# Shaping a nanobody against ribosomal protein L30

The target is L30, a protein of the large (50S) ribosomal subunit in archaea.

Target sequence: MSKIAVVRIRGLTRIRGNFADILKMLNLNKKNSCVIIENTSSMIGRIKKVKDFVTWGEISDEIAALLEPRKKGKYYALCPPKGGFDRKGIKMPFNKKGALGYRGDKINDLLKRMI

The binder is a nanobody of 124 residues.

Starting sequence: QVQLVESGGSLVQPGGSLRLSCAASGRTSGIVLLGWFRQAPGKEREFVAAIIRSDGSINYADSAKGRFTLSRDNTKNTVYLQMNSLKPDDTAVYYCAALQRLPRPSPGGVEVYWGQGTQVTVSS

A model of the two together, with the target as the first chain:
């Protein structure tokens, strides 16, 4: 049973209401918040609607356990990543060397730097 | 290069107590988290208790609150897990874990270290 970690990396103060509602329902209300969800097509579709604000990927059981000291109810309050985000920054997708969007199992490398 | 050695695991009766210890040795600078995790047969490894070095906070899993106490002896680079009111559900291999932030030349790197584990068995 694979799990998806979703990390909010953009904390814009002016977010359109529909995006804000989705982020709120996902418990991704603050920059560097993280949630772990089931890897279903329904949940992935919901994440894609807010792709400009988050990065996500398949989290390993090891890293999921190591996030637990940071747990705050329904979400994990992570630190800014040591060493920063990806080279092209938080406004570009991962496949263009930025931080946004799907990153597969590379989410685990990012999460270790945010604990 | 951190080595973690757990000790103190034993067979105890329900309601009993145990004290686990984890001694960290080697290059221990840069450790940002040090704590305890456990794994029961057929289950995923789960968090029990940990100290986060940056603010010294001690965090407990819900299953541990009120029964387990994590403490540290800085003079020996050792953390202790005092386990009271033990239940059969606490039966597991208990692992010490450390997260260490690496220095240059690879900035932003974090390594995870696990001990070999110590068996705790709670049965009548």
């Amino acid at each position: 049973m694979s799990k998806i970690a979703v990390v909010r990396i953009r904390g814009l103060t002016r977010i359109r209401g529909n995006f804000a509602d989705i982020l709120k329902m996902l418990n991704l209300n603050k920059k560097n918040s993280c949630v772990i969800i089931e890897n279903t097509s329904s949940m992935i579709g919901r994440i894609k609607k807010v792709k400009d604000f988050v990065t996500w990927g398949e989290i390993s059981d090891e890293i999921a356990a190591l996030l637990e000291p940071r747990k705050k109810g329904k979400y994990y309050a992570l630190c800014p990543p040591k060493g920063g985000f990806d080279r092209k920054g938080i406004k570009m997708p991962f496949n263009k060397k930025g931080a946004l969007g799907y990153r597969g199992d590379k989410i685990n490398d990012l999460l270790k730097r945010m604990i | 290069q951190v080595q973690l050695v757990e000790s103190g695991g034993s067979l105890v009766q329900p309601g009993g107590s145990l004290r686990l210890s984890c001694a960290a040795s080697g290059r221990t600078s840069g450790i940002v988290l040090l704590g305890w995790f456990r794994q029961a047969p057929g289950k995923e490894r789960e968090f029990v208790a940990a100290i986060i070095r940056s603010d010294g906070s001690i965090n407990y899993a819900d299953s541990a609150k009120g029964r387990f106490t994590l403490s540290r002896d800085n003079t020996k680079n050792t953390v202790y897990l005092q386990m009271n009111s033990l239940k059969p559900d606490d039966t597991a291999v208990y692992y010490c874990a450390a997260l260490q932030r690496l220095p240059r030349p690879s900035p932003g790197g974090v390594e995870v270290y696990w001990g070999q584990g110590t068996q705790v068995t709670v049965s009548s």

Residues are numbered sequentially along each chain, without an antibody numbering scheme. All structures here are computed, so every effect on binding is a prediction and none is a measurement.

The site on L30 includes a helical stretch from Asp61 to Arg70, a loop bearing Lys82, and the chain's end, from Lys112 to Ile115. At the start, the nanobody's framework residues Phe37, Phe47 and Trp114 lie along the helical stretch, CDR1 and CDR2 meet the target's Pro69, and CDR3 reaches Lys82 and the chain's end.

## CDR2 and CDR3 at the target's basic residues

The first mutant carries Asp55Glu, and it is predicted to be a tighter binder than the starting design. Asp55, in CDR2, has no lasting contact with L30, whereas Glu55 forms a salt bridge with the target's Arg70. The charge is the same, so the extra methylene probably supplies the necessary reach. Glu55 is carried forward.

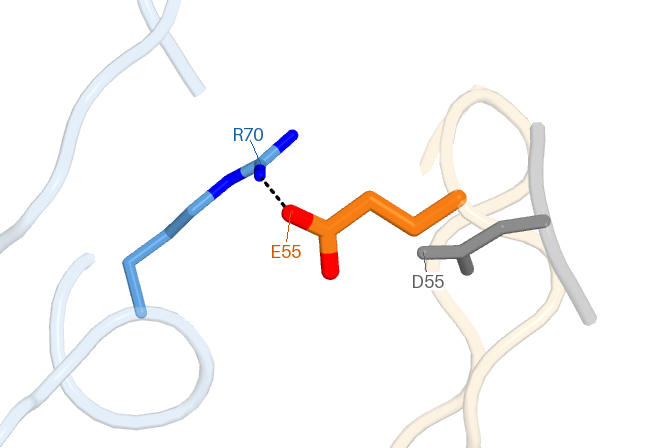
Asp55Glu beside Arg70, with the old side chain in gray, the new one in orange and target residues in blue. The close-ups each come from a single predicted structure, whose polar contacts are dashed; the text follows the consensus of the predictions, so the two can differ.

Together, Ile52Glu and Arg101Ile render the binder far less potent in the prediction than the best design so far. Ile52, in CDR2, rests against the target's Pro69 and Arg70, and Arg101, in CDR3, against its Lys82. The mutant cannot be placed reliably, so its contacts are unknown. Burying a carboxylate against proline could be costly, but the two substitutions cannot be separated, and both are dropped.

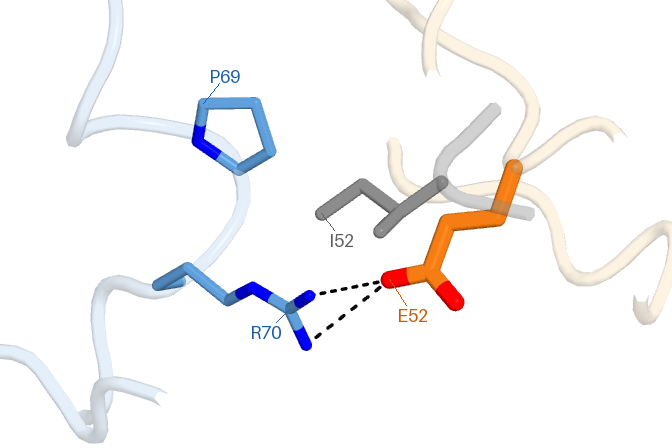
Ile52Glu with the target's Pro69 and Arg70.

For Leu99Arg, the computed call is far worse. Leu99, in CDR3, makes a hydrophobic contact with the target's Ile115, and with arginine there no dependable complex emerges. A long, positive side chain plausibly suits neither that greasy contact nor the nearby target residues Lys112 and Arg113. Leu99 stays.

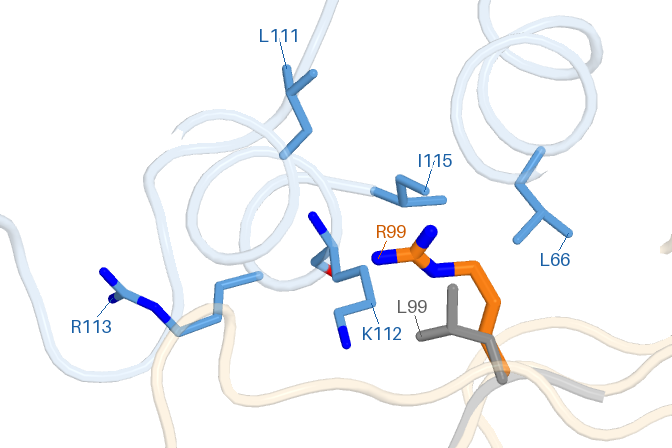
Leu99Arg, laid onto the earlier design's pose, with the target's Leu66, Leu111, Lys112, Arg113 and Ile115.

With Arg101Gln, predicted binding improves on the best design so far. Arg101 lies against the target's Lys82, bringing two positive charges together. Glutamine keeps the contact without the charge, so relief of repulsion is the likely explanation. Gln101 joins Glu55 in the design.

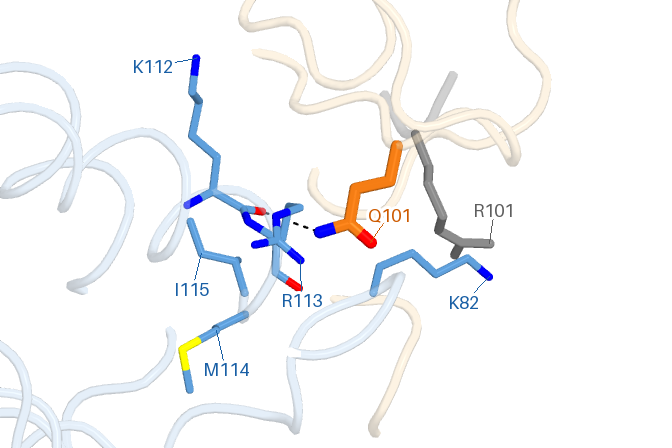
Arg101Gln with the target's Lys82 and Lys112 to Ile115.

## Contacts with Arg70, Lys82 and Lys112

The mutant combining Ser54Ala and Val110Met is expected to bind about as tightly as the best design so far. In CDR2, alanine gives up the hydrogen bond from Ser54 to the target's Arg70. In CDR3, Met110 keeps valine's contacts with the target's Lys112 and Arg113 and adds a backbone hydrogen bond to Lys112, while the binder's Trp114 loses touch with the target's Leu66. Gains and losses may cancel, or each may be small. Neither substitution is kept.

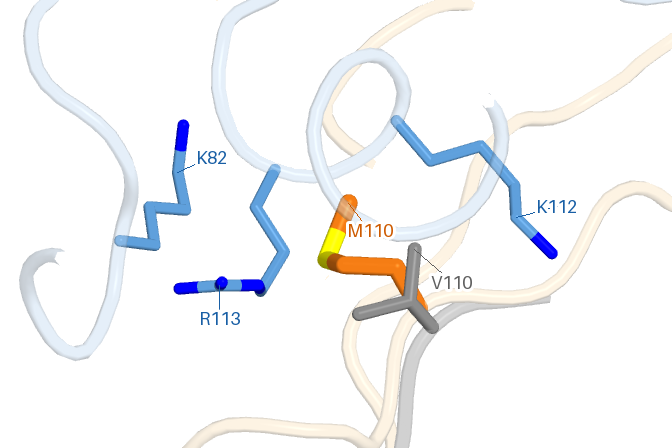
Val110Met with the target's Lys82, Lys112 and Arg113.

Next comes Gln101Pro, which is modeled as a looser binder than the best design so far. Proline still touches the target's Lys82, and the binder's Leu99 even gains a contact with the target's Leu66, so the contacts do not explain the decline. Proline restricts the backbone and lacks an amide hydrogen, which may suit this part of CDR3 poorly. Gln101 stays.

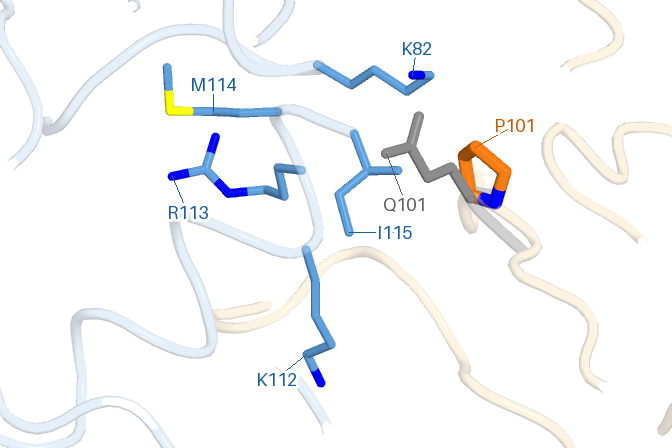
Gln101Pro with the target's Lys82 and Lys112 to Ile115.

## The surface around Pro69

Leu33Thr with Ile52Val leaves the binder far less potent in the model. Leu33, in CDR1, only grazes the target's Leu66, Pro69 and Ile115. Thr33 sits against Pro69, as does Val52, but the valine lacks isoleucine's contact with Arg70. The nanobody settles differently, with its Phe37 leaving the target's Leu66 and its Val110 trading Lys112 and Arg113 for Ile115. Shortening two side chains may disturb the fit, though neither can be blamed alone. Both are discarded.

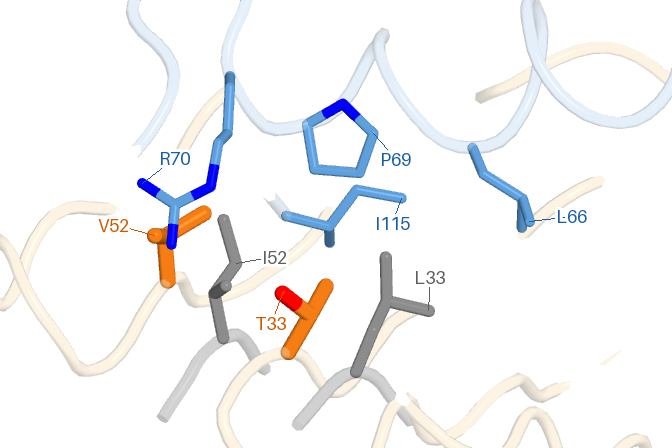
Ile52Val and Leu33Thr with the target's Leu66, Pro69, Arg70 and Ile115.

For Ile52Trp, the predicted verdict is far worse. Tryptophan touches the same target residues as isoleucine, Pro69 and Arg70, but the whole nanobody moves. Its Val110 loses the target's Arg113, its Trp114 no longer nestles against Glu62, and its Glu44 meets the like-charged Asp61. The large ring seems to be accommodated at the expense of distant contacts, and Ile52 is retained.

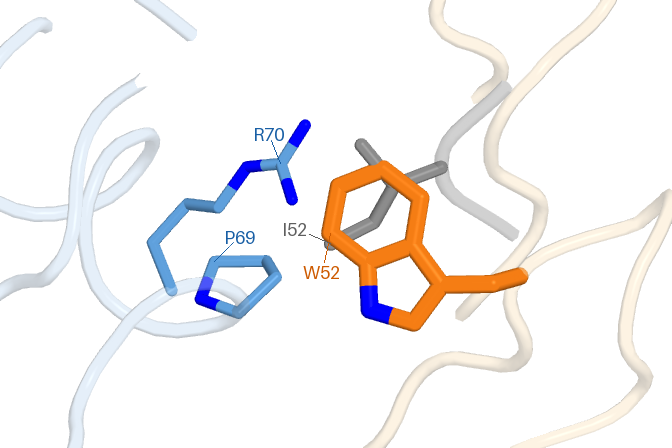
Ile52Trp with the target's Pro69 and Arg70.

## CDR3 and its neighbor in CDR1

With Val110Phe, computed binding remains essentially unchanged. Phenylalanine preserves the contacts with the target's Lys112 and Arg113, reaches Lys82, and adds a backbone hydrogen bond to Lys112. As in the methionine mutant, the binder's Trp114 loses the target's Leu66. There appears to be room for a larger residue here, but no net reward, so Val110 stays.

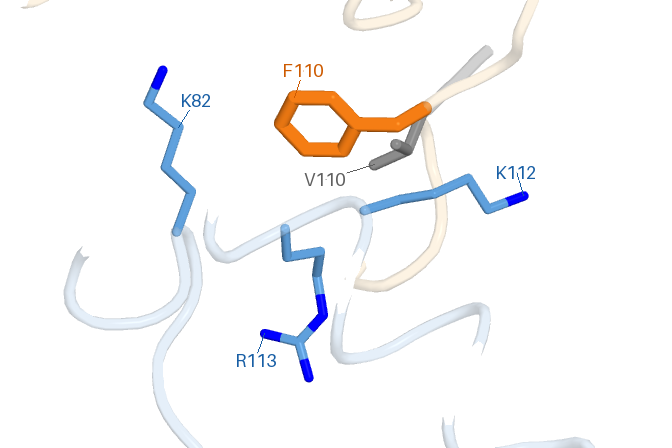
Val110Phe with the target's Lys82, Lys112 and Arg113.

The Gln101Tyr mutant is predicted to hold L30 about as tightly as the best design so far. Tyrosine lies against the target's Lys82 just as glutamine does. Two quite different neutral side chains thus serve equally, suggesting that the earlier gain came from removing the positive charge, although proline shows that neutrality alone is not enough. Gln101 is kept.

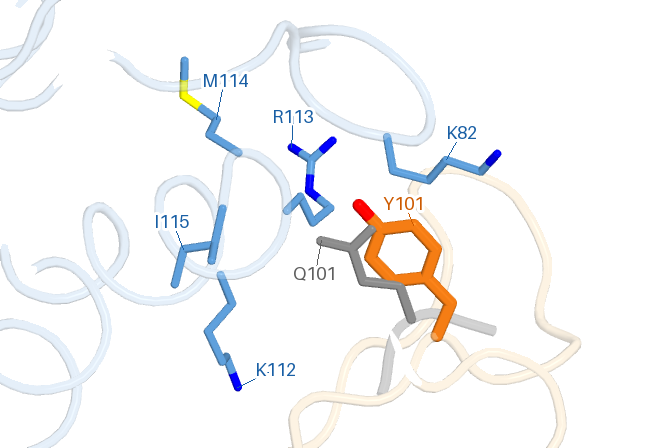
Gln101Tyr with the target's Lys82 and Lys112 to Ile115.

Leu33Val is evaluated together with Val110Ile, and the result is a far looser binder in the prediction. Val33 contacts the target's Pro69, which leucine only brushes, while Ile110 leaves Lys112 and Arg113 for Ile115. The binder shifts and picks up contacts through Asn59 and Leu99, but its Phe37 loses the target's Leu66, its Ile52 loses Pro69, and its Trp114 no longer hydrogen-bonds to Glu62.

Both mutants with a shorter, beta-branched residue at binder position 33 are displaced. That casts suspicion on this position without proving it responsible. Neither substitution is adopted.

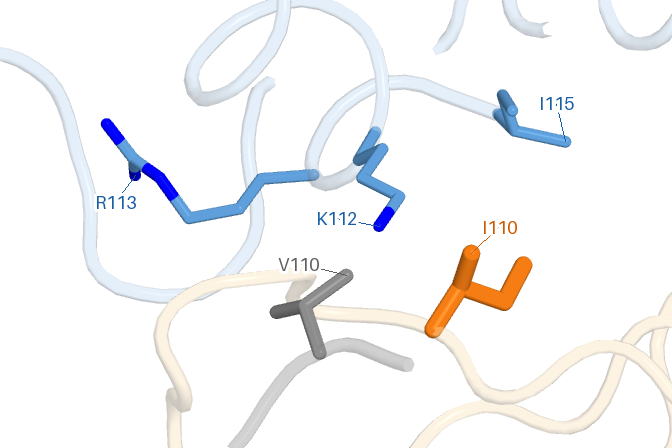
Val110Ile with the target's Lys112, Arg113 and Ile115.

## CDR2 facing Pro69 and Arg70

Ile52Phe lowers the binder's predicted potency. Phenylalanine keeps the target's Pro69 and Arg70 and also reaches Ile115, while the binder's Leu33 and Leu99 gain contacts with Pro69 and Leu66, respectively. The added contacts do not account for the outcome. A flat ring may simply fit less well than a branched aliphatic chain, with a smaller penalty than for the bulkier tryptophan. Ile52 remains.

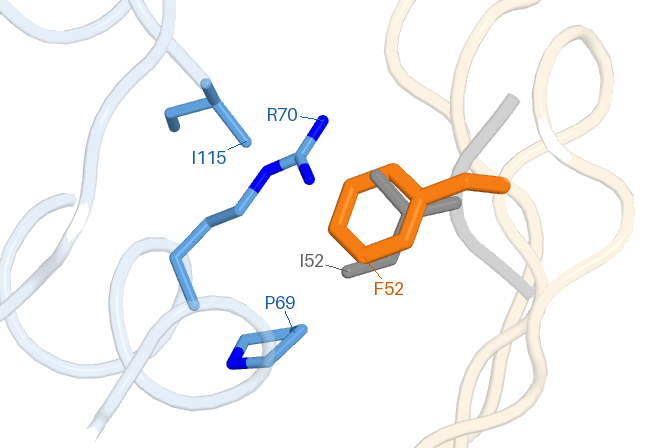
Ile52Phe with the target's Pro69, Arg70 and Ile115.

For Ile52His with Val112Ser, the modeled call is far worse. His52 hydrogen-bonds to the target's Arg70 and to the backbone of Ile115, but gives up Pro69. In CDR3, the binder's Val112 sits against the target's Leu66, which serine only skims. Both substitutions exchange hydrophobic contact for polarity, and the new hydrogen bonds apparently do not repay the combined loss. Both are rejected.

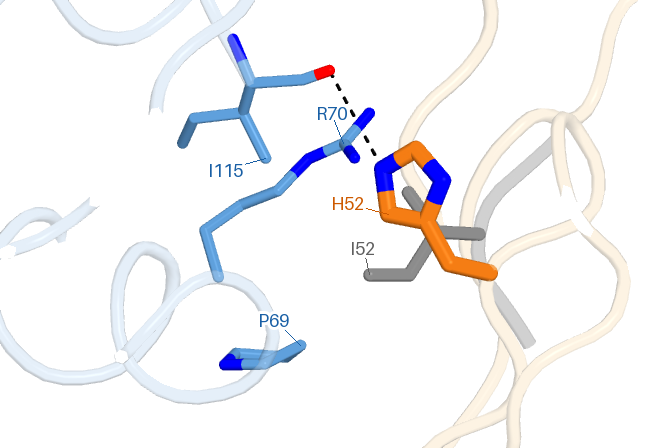
Ile52His with the target's Pro69, Arg70 and Ile115.

## The CDR2 and CDR3 loops across the site

With Arg53Met and Pro107Arg, binding is expected to improve over the best design so far. Neither Arg53 nor Met53, in CDR2, holds a lasting contact with L30. In CDR3, Pro107 has none either, and Arg107 only brushes the target's Gly83. Elsewhere, the binder's Leu33 settles against the target's Pro69 and its Trp114 loses Leu66.

These contacts leave the gain unexplained. Moving a positive charge or freeing the CDR3 backbone could contribute, but neither substitution is tested alone. Both are carried forward.

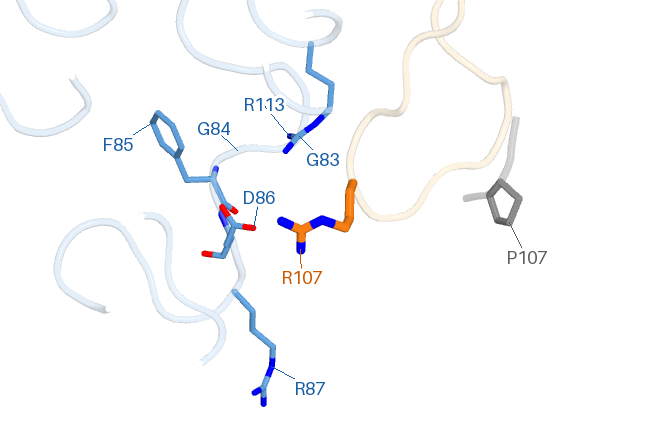
Pro107Arg, with the old binder laid onto the new pose, near the target's Gly83 to Arg87 and Arg113.

The Ile52Ala mutant is predicted to bind far less tightly than the best design so far. Alanine removes most of the side chain that covers the target's Pro69 and Arg70, and the model no longer finds a convincing placement. Taken with the aromatic mutants, this suggests that the position needs hydrophobic bulk of a particular size and shape. Ile52 stays.

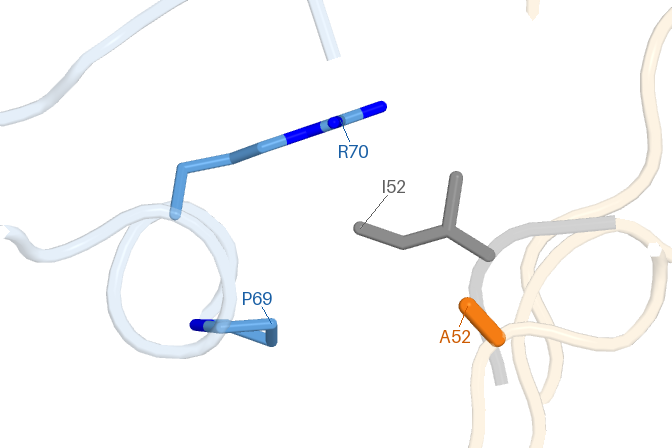
Ile52Ala with the target's Pro69 and Arg70.

Gly109Ala yields a binder modeled to be about as tight as the best design so far. Glycine and alanine alike make only glancing contact with the target's Arg113. This CDR3 position seems to tolerate a methyl group without using it, and Gly109 is kept.

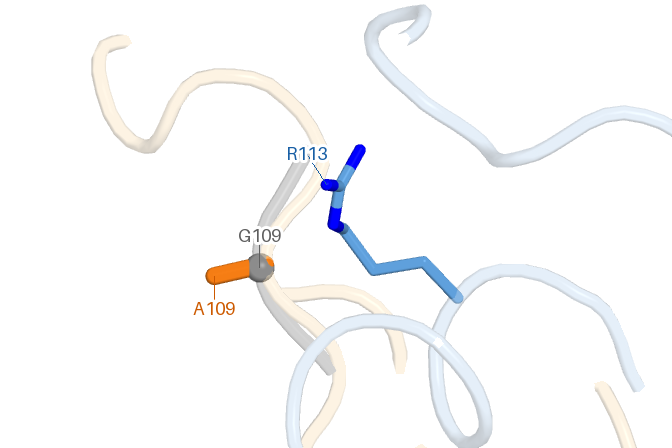
Gly109Ala with the target's Arg113.

Glu55Asp and Glu111Trp together make the binder less potent in the prediction. Two salt bridges disappear: the shorter Asp55 hardly reaches the target's Arg70, and tryptophan in CDR3 gives up the bridge from the binder's Glu111 to the target's Lys112. The nanobody also repositions, with its Val32 leaving the target's Lys82 and its Gln101 gaining a hydrogen bond to the Lys112 backbone. The result agrees with the earlier advantage of Glu55 but does not isolate Glu111. Both glutamates stay.

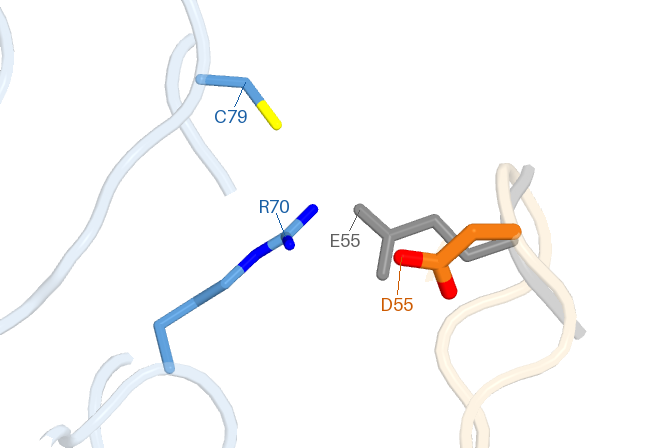
Glu55Asp with the target's Arg70 and Cys79.

For Glu55Ile, the computed call is far worse. Isoleucine cannot form the salt bridge with the target's Arg70 and finds no other lasting contact. The binder's Glu111 also loses its bridge to Lys112, and its Val32 leaves Lys82, while Arg107 gains a hydrogen bond to the target's Gly83 backbone. Position 55 appears to need both negative charge and length, so Glu55 is retained.

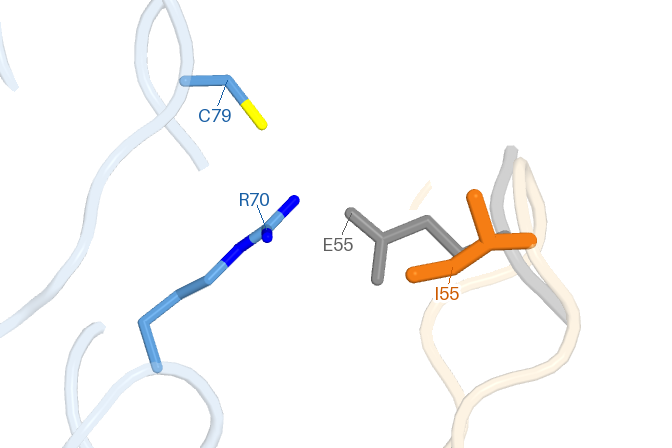
Glu55Ile with the target's Arg70 and Cys79.

## The complete interface

The best design overall carries Arg53Met, Asp55Glu, Arg101Gln and Pro107Arg. It is predicted to bind far better than the starting nanobody, and its interface is modeled with confidence.

Final sequence: QVQLVESGGSLVQPGGSLRLSCAASGRTSGIVLLGWFRQAPGKEREFVAAIIMSEGSINYADSAKGRFTLSRDNTKNTVYLQMNSLKPDDTAVYYCAALQQLPRPSRGGVEVYWGQGTQVTVSS

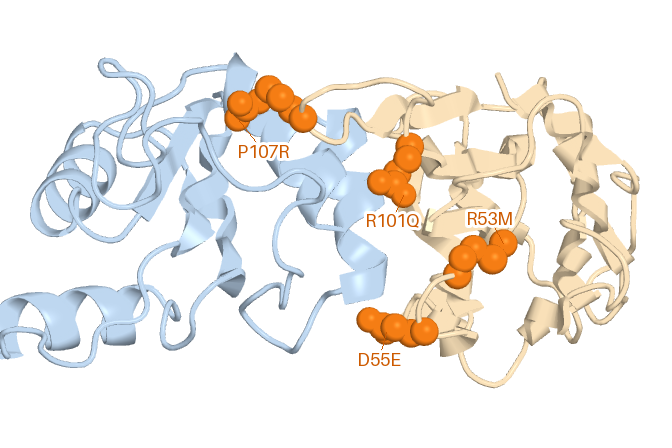
The whole final complex, with the target in pale blue, the binder in pale orange and the side chains that differ from the start as orange spheres.

## What L30 asks of a binder

The predictions favor a closely fitted hydrophobic center. The binder's Leu33, Phe47, Ile52 and Asn59 gather around the target's Pro69, its Phe37 and Val112 cover Leu66, and its Leu99 meets Ile115. Its Trp114 hydrogen-bonds to the target's Glu62, although the framework contacts are never varied directly. Isoleucine is preferred at position 52, where alanine, phenylalanine and tryptophan each weaken predicted binding.

Around this center, the predictions favor charges that complement the target's basic residues. The binder needs glutamate at position 55 to reach Arg70, and its Glu111 pairs with Lys112, with less direct evidence of benefit. Facing the target's Lys82, position 101 does best with a neutral residue such as glutamine or tyrosine. Met53 and Arg107 are favored as a pair, while Ala109 and Phe110 are tolerated without gain.

The models argue against arginine at binder positions 99 and 101, proline at 101, and a change of size at 52. They also counsel caution with combinations that shorten Leu33 or make the hydrophobic center polar. Extra contacts alone do not promise tighter predicted binding, especially when the nanobody must move to make them.